The target is an MmcQ/YjbR family DNA-binding protein from Rhodobacterales.

Target sequence: MTRAEFDTLCARHPGAVLSGPGELDAWKVGGKMFACFGHTDTRATNDDHAVVRCADAEMARMLIETGAAGKPAYFRGAWVRLDLAALDADEAAHRIAVSYDTIRAGLTKKAQAALPPRED

Starting nanobody, numbered sequentially along the chain: QVQLVESVGGLVQPGDSLRLSCAASGPTFSKYNMAWFRQVPGKEREFVSHITNKGITFYADSVEGRFTISRDSAKRTVYLQMNTLAPEDTAAYYCAANRKFSDRFYLESKYDSWGQGTLVTVSS

Predicted complex (target, then binder):
């Protein structure tokens, strides 16, 4: 899929905001990243990959070990790198939803209350 | 893609054991994740077990502790050892495969290759 298609999926989530000028290229909820682009030091802007949060480090390790995702350069533990060219829309939607929900659930109660309600 | 052929199932009594096998034809067996599903007539296919290309196993709650999935790369075969069979285990059993692991491995839509199914009947 393209970066633009991936962005469309990210934007559907309540309170999702794309980073502004001068910021790291990322989608955020409550000020925290749930998808990150340009995560390599060799490329200032990179539309080939996205780094997303898994529910836990064990799931991230399984995705990487089986070859379903890559190991991200600057993120550790429960983060994985997705190759957008090889990513289908159903898998993208799932990876984004898990990342968004995981990051949103980790926000303070005040920060969560300031966001639009989650669907389901 | 890969062709999958299940062994002949059978008619068994409650408490019996049965081993199913699924032979995979085609190259690159070592790259496939394998699964077993089952279907009772009139119901949806139900997840039974999954084994990754690296040998990590997962089980449905209803079979955990009774069923064991395994693989043999030399024989290009995946197995389902079914112990302590009960009438509730009566179903058509299907072998399935995919090349990309998903944490939604319990969804039949995640598999792109399927066997024709084999009937296991546990008499009451």
């Amino acid at each position: 899929m393209t970066r633009a298609e991936f962005d469309t999926l990210c934007a559907r989530h309540p309170g999702a905001v794309l980073s502004g000028p001068g910021e790291l290229d990322a989608w955020k909820v409550g000020g925290k990243m749930f998808a990150c682009f340009g995560h390599t030091d060799t490329r200032a802007t990179n539309d080939d990959h996205a780094v997303v949060r898994c529910a836990d480090a064990e799931m991230a390790r399984m995705l990487i070990e089986t070859g379903a995702a890559g190991k991200p350069a600057y993120f550790r533990g429960a983060w994985v790198r997705l190759d957008l060219a090889a990513l289908d829309a159903d898998e993208a939607a799932h990876r984004i939803a898990v990342s968004y929900d995981t990051i949103r659930a980790g926000l303070t109660k005040k920060a969560q209350a300031a966001l639009p309600p989650r669907e389901d | 893609q890969v062709q999958l052929v299940e062994s002949v199932g059978g008619l068994v009594q409650p408490g019996d054991s049965l081993r199913l096998s699924c032979a995979a034809s085609g190259p690159t067996f070592s790259k496939y994740n394998m699964a077993w599903f089952r279907q009772v007539p009139g119901k949806e296919r139900e997840f039974v077990s999954h084994i990754t290309n690296k040998g990590i196993t997962f089980y449905a709650d209803s079979v955990e502790g009774r069923f064991t999935i395994s693989r043999d790369s030399a024989k290009r075969t995946v197995y389902l050892q079914m112990n302590t069979l009960a009438p509730e285990d009566t179903a058509a059993y299907y072998c399935a495969a995919n090349r990309k692991f998903s944490d939604r491995f319990y969804l039949e839509s995640k598999y792109d290759s399927w066997g024709q199914g084999t009937l296991v009947t546990v008499s009451s």

All structures and outcomes here were predicted by computer, and none has been tested experimentally.

The first mutant combined N53F in the binder's CDR2 with K100I in CDR3. Asn53 had grazed the target's Thr66, and Lys100 had rested against its Ala68. Here's the takeaway for this pair: predicted binding improved, and both replacements were kept. Phe53 lay against the target's Met62 and Thr66, Ile100 stayed on Ala68, and the binder's Lys54 gained a salt bridge to the target's Glu65. Extra nonpolar contact probably helped, though neither replacement can take sole credit.

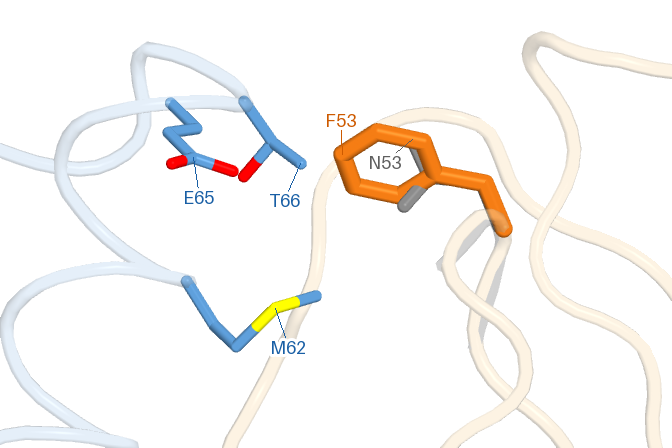
N53F beside the target's Met62, Glu65 and Thr66 (blue), with the old side chain (gray) overlaid on the new (orange). In every panel, a dashed line is a polar contact in that particular model; some don't hold up in repeat predictions, and the text doesn't count them.

F105P replaced a CDR3 phenylalanine that had no lasting contact with the target. This mutant was predicted to bind more tightly and became the best design so far. Pro105 had no lasting contact either, so contacts don't explain the gain. Proline restricts the backbone and may have steadied the loop.

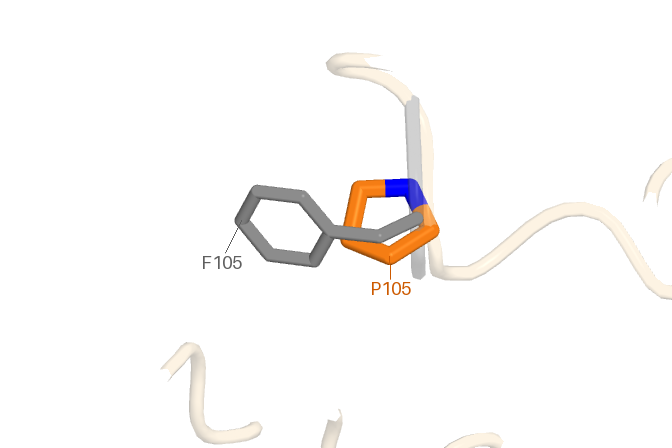
F105P, with no target residue near enough to draw.

R104H changed a CDR3 arginine that formed salt bridges with the target's Asp90 and Glu91 and leaned on its His94. With R104H, the binder was expected to bind far less avidly, so Arg104 stayed. The complex could not be modelled reliably. Histidine is shorter and mostly uncharged, which probably made it a poor partner for the acidic pair.

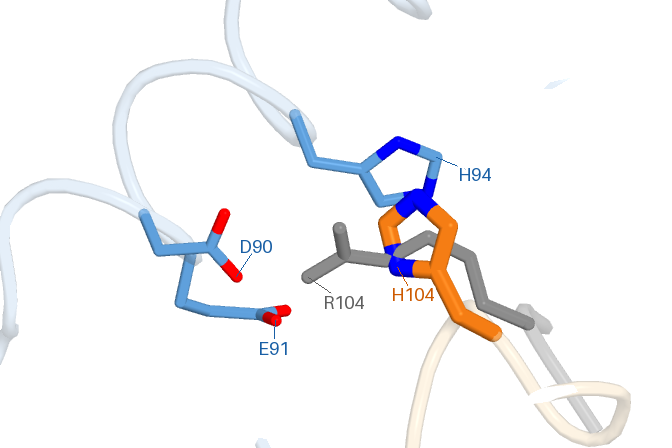
R104H, overlaid on the earlier pose, with the target's Asp90, Glu91 and His94.

F53M swapped out the ring lying against the target's Met62 and Thr66. In this mutant, the binder's modelled hold was weaker, and Phe53 remained. Met53 only brushed Thr66, and the binder's Phe101 lost a backbone hydrogen bond to that same residue. A flexible chain apparently covered this patch less well than a flat ring.

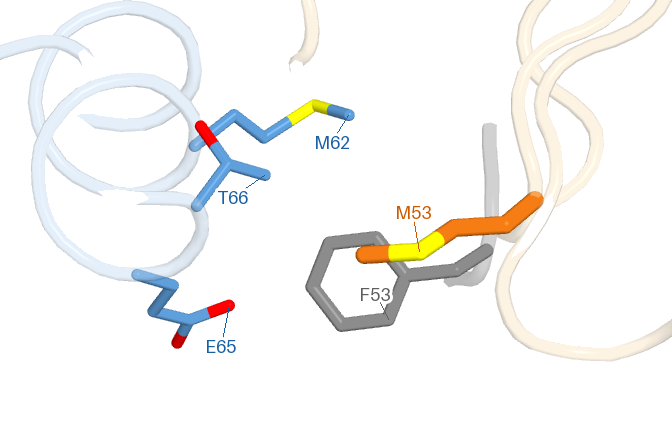
F53M with the target's Met62, Glu65 and Thr66.

D103N altered a CDR3 aspartate that sat against the target's His94, hydrogen-bonded to it and formed a salt bridge with its Arg95. The takeaway for D103N was a sharp drop in predicted binding, and it was discarded. No trustworthy pose emerged. Asparagine has nearly the same shape but no charge, suggesting that the charge mattered.

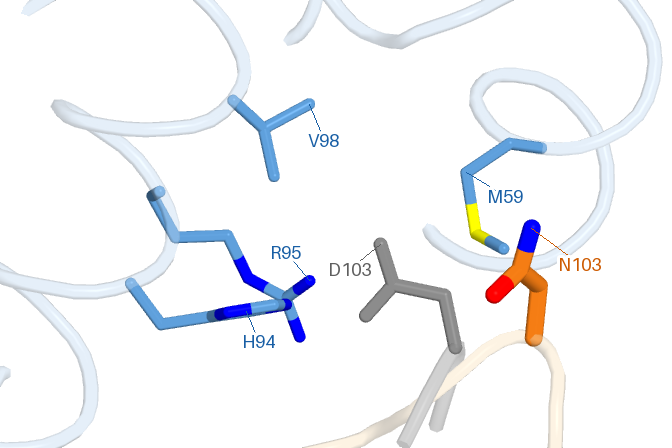
D103N with the target's Met59, His94, Arg95 and Val98.

D103T put threonine in place of the same partner of His94 and Arg95. This mutant was predicted to bind far more loosely than the best design so far, and Asp103 stayed. Its placement was also uncertain. Threonine can hydrogen-bond, but it is short and neutral and could not have supplied the salt bridge.

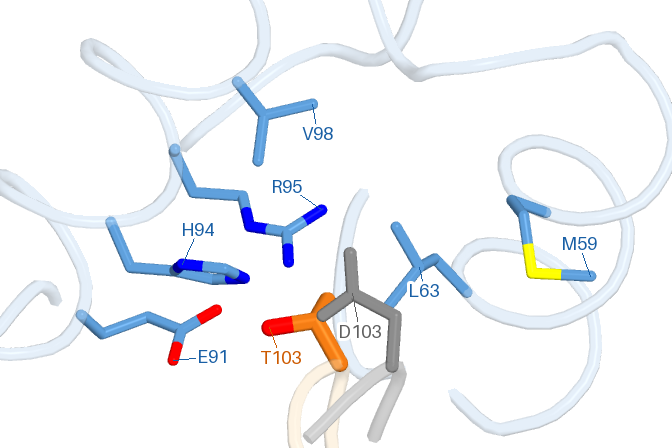
D103T, overlaid on the earlier pose, near target residues including Met59, His94 and Arg95.

The next mutant paired F53W with I100F. Phe53 had covered the target's Met62 and Thr66, while Ile100 touched its Ala68. With these replacements, the binder was expected to bind much less avidly, and neither was kept. Trp53 additionally reached the target's Glu65, and Phe100 spread across Thr66, Gly67 and Ala68. Touching more residues brought no benefit, perhaps because one or both rings were too bulky.

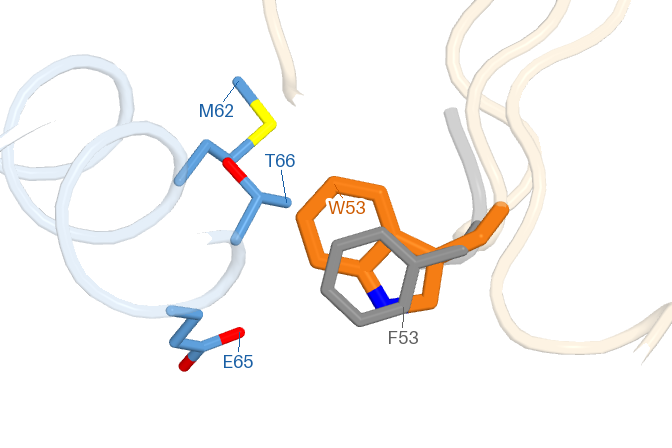
F53W with the target's Met62, Glu65 and Thr66.

K54R replaced the CDR2 lysine that formed a salt bridge with the target's Glu65. In this mutant, the computed hold was stronger, making it the best design so far. Arg54 kept the bridge and also settled against the target's Met62. The added contact may have outweighed any repulsion from the target's nearby Arg61.

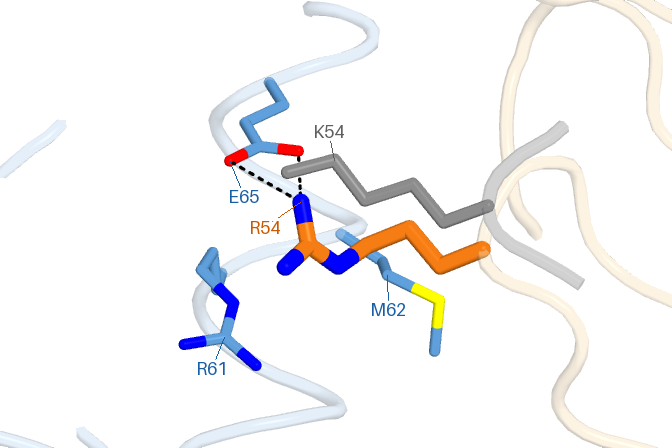
K54R with the target's Arg61, Met62 and Glu65.

I56V in CDR2 came together with F101R in CDR3. Ile56 had touched the target's Glu58 and Met62. Phe101 had nestled among its Met59, Met62, Leu63 and Thr66, with a backbone hydrogen bond to Thr66. The takeaway for this pair was that predicted binding deteriorated badly, so both were dropped. No dependable pose was found. Putting a charge into a largely hydrophobic patch is the likelier cause, but neither replacement was tested alone.

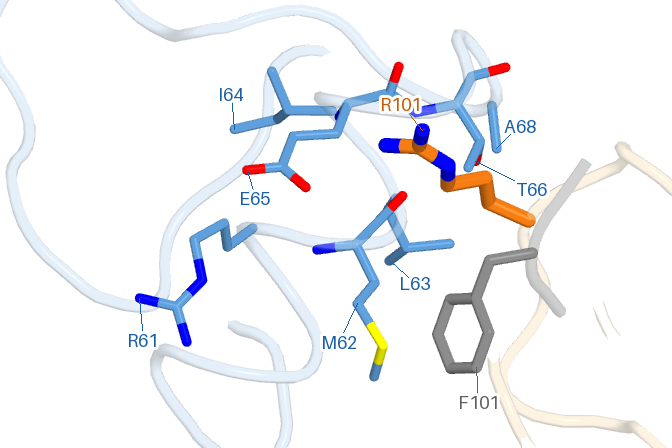
F101R, overlaid on the earlier pose, near target residues including Met62, Leu63 and Thr66.

T52S removed a methyl group from a CDR2 threonine resting on the target's Met62. This mutant was predicted to bind more tightly and became the best design so far. Ser52 hardly reached Met62, so added contact was not the reason. A smaller residue may have let its neighbours settle more comfortably.

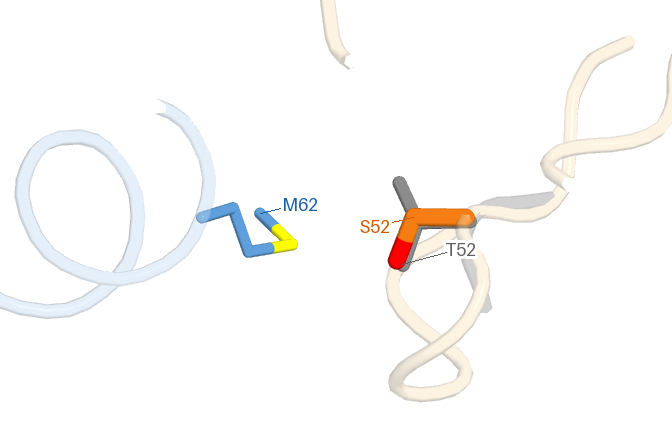
T52S with the target's Met62.

F58A in CDR2 was combined with R99H in CDR3. The binder's Phe58 had lain against the target's Met59, while Arg99 only skimmed its Thr66. With this pair, the binder was expected to bind less avidly, and neither was carried forward. Ala58 made no consistent contact, whereas His99 still skimmed Thr66. Losing the ring on Met59 plausibly hurt, although R99H may have contributed.

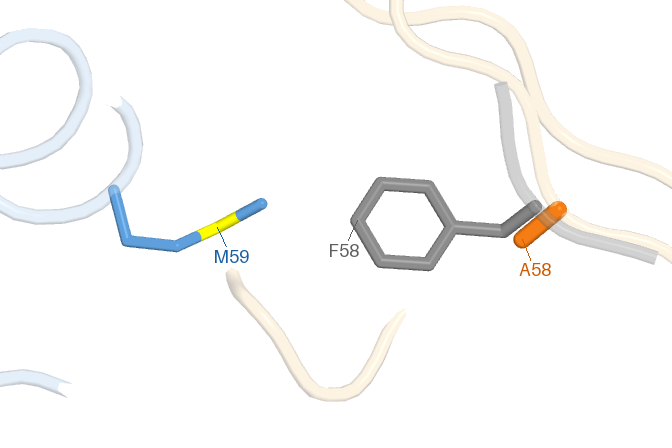
F58A with the target's Met59.

F58Y added a hydroxyl to that same ring beside Met59. In this mutant, the modelled hold was weaker, so Phe58 stayed. Tyr58 scarcely met Met59, which the binder's Asp103 now touched. As with alanine, the loss coincided with poorer contact between position 58 and the methionine, suggesting that a plain nonpolar ring fitted best.

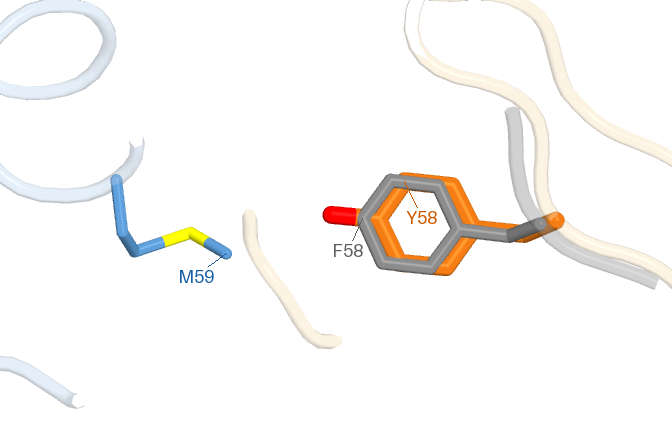
F58Y with the target's Met59.

I100Y replaced the isoleucine resting on the target's Ala68. The takeaway for I100Y was a large fall in predicted binding, and Ile100 remained. Tyr100 stretched over the target's Thr66, Gly67 and Ala68, just as Phe100 had. The binder's Arg54 also lost a salt bridge it had by then formed with the target's Glu58. A large ring here may have nudged the binder out of position.

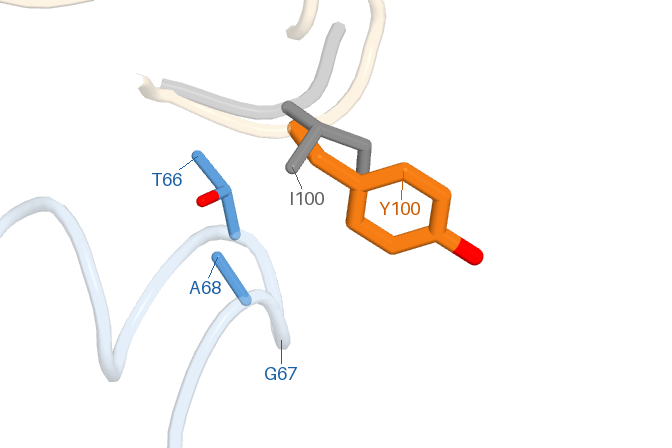
I100Y with the target's Thr66, Gly67 and Ala68.

S52N enlarged the serine that just brushed the target's Met62. This mutant was predicted to bind much more loosely, so Ser52 was retained. Asn52 found no stable contact, and the binder's Phe53, Arg54 and Ile56 lost their packing against the target's Glu65, Arg61 and Glu58, respectively. Together with T52S, this suggested that extra bulk at position 52 disturbed CDR2.

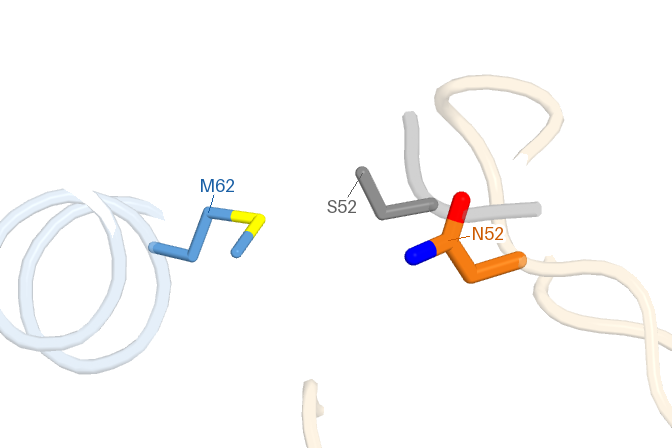
S52N with the target's Met62.

D103E lengthened the aspartate paired with the target's His94 and Arg95. With D103E, the binder was expected to bind far less avidly, and the replacement was dropped. Glu103 kept the salt bridge to Arg95 and touched the target's Met59, but lost both its packing and its hydrogen bond with His94. The site seemed to need aspartate's short reach as well as its charge.

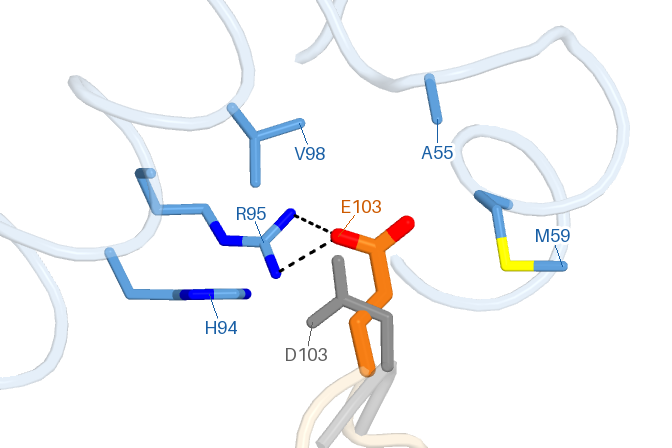
D103E near target residues including Met59, His94 and Arg95.

I56T introduced a hydroxyl where isoleucine had touched the target's Glu58 and Met62. In this mutant, the computed hold was essentially unchanged, and Ile56 stayed. Thr56 kept the Met62 contact but lost the one with Glu58, which apparently mattered little.

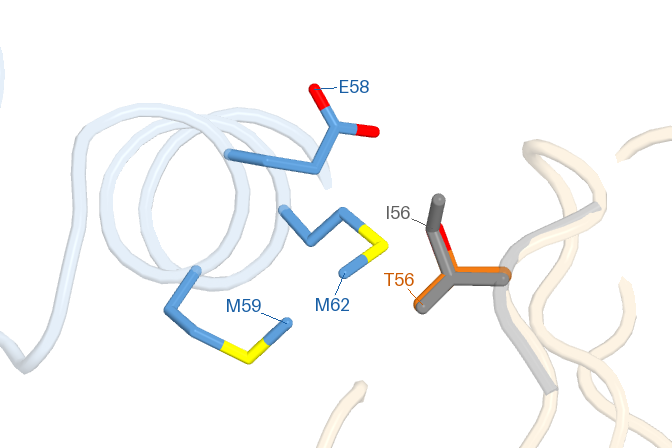
I56T with the target's Glu58, Met59 and Met62.

The best design overall carried T52S, N53F, K54R, K100I and F105P. It had a confidently modelled interface and was predicted to bind far better than the starting nanobody.

Final sequence: QVQLVESVGGLVQPGDSLRLSCAASGPTFSKYNMAWFRQVPGKEREFVSHISFRGITFYADSVEGRFTISRDSAKRTVYLQMNTLAPEDTAAYYCAANRIFSDRPYLESKYDSWGQGTLVTVSS

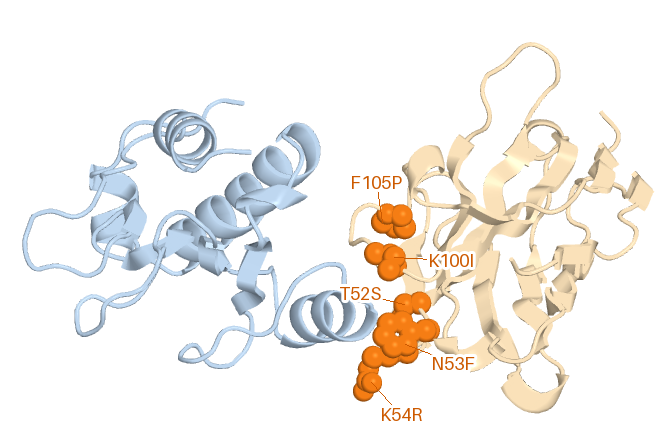
The final complex, with the target in pale blue, the binder in pale orange and the changed side chains as orange spheres.

For this target, the predictions favor nonpolar cover over the helical patch formed by Met59, Met62, Leu63 and Thr66. Phenylalanines at binder positions 53, 58 and 101 supplied it, with Ile100 on the neighbouring loop residue Ala68. Position 56 also touched Met62 and accepted either isoleucine or threonine.

Around that patch, the predictions favor well-matched charges. The binder's Arg54 paired with the target's Glu58 and Glu65, Asp103 with His94 and Arg95, and Arg104 with Asp90 and Glu91. Its Lys110 also paired with Glu91 but was never varied. A small serine at 52 and a proline at 105 helped despite making little or no contact.

The predictions argue against neutralizing or lengthening Asp103, trading Arg104 for histidine, enlarging position 52, and placing methionine at 53, tyrosine at 58 or a large ring at 100. Tryptophan at 53, alanine at 58 and arginine at 101 also look risky, though each was tried only alongside another replacement.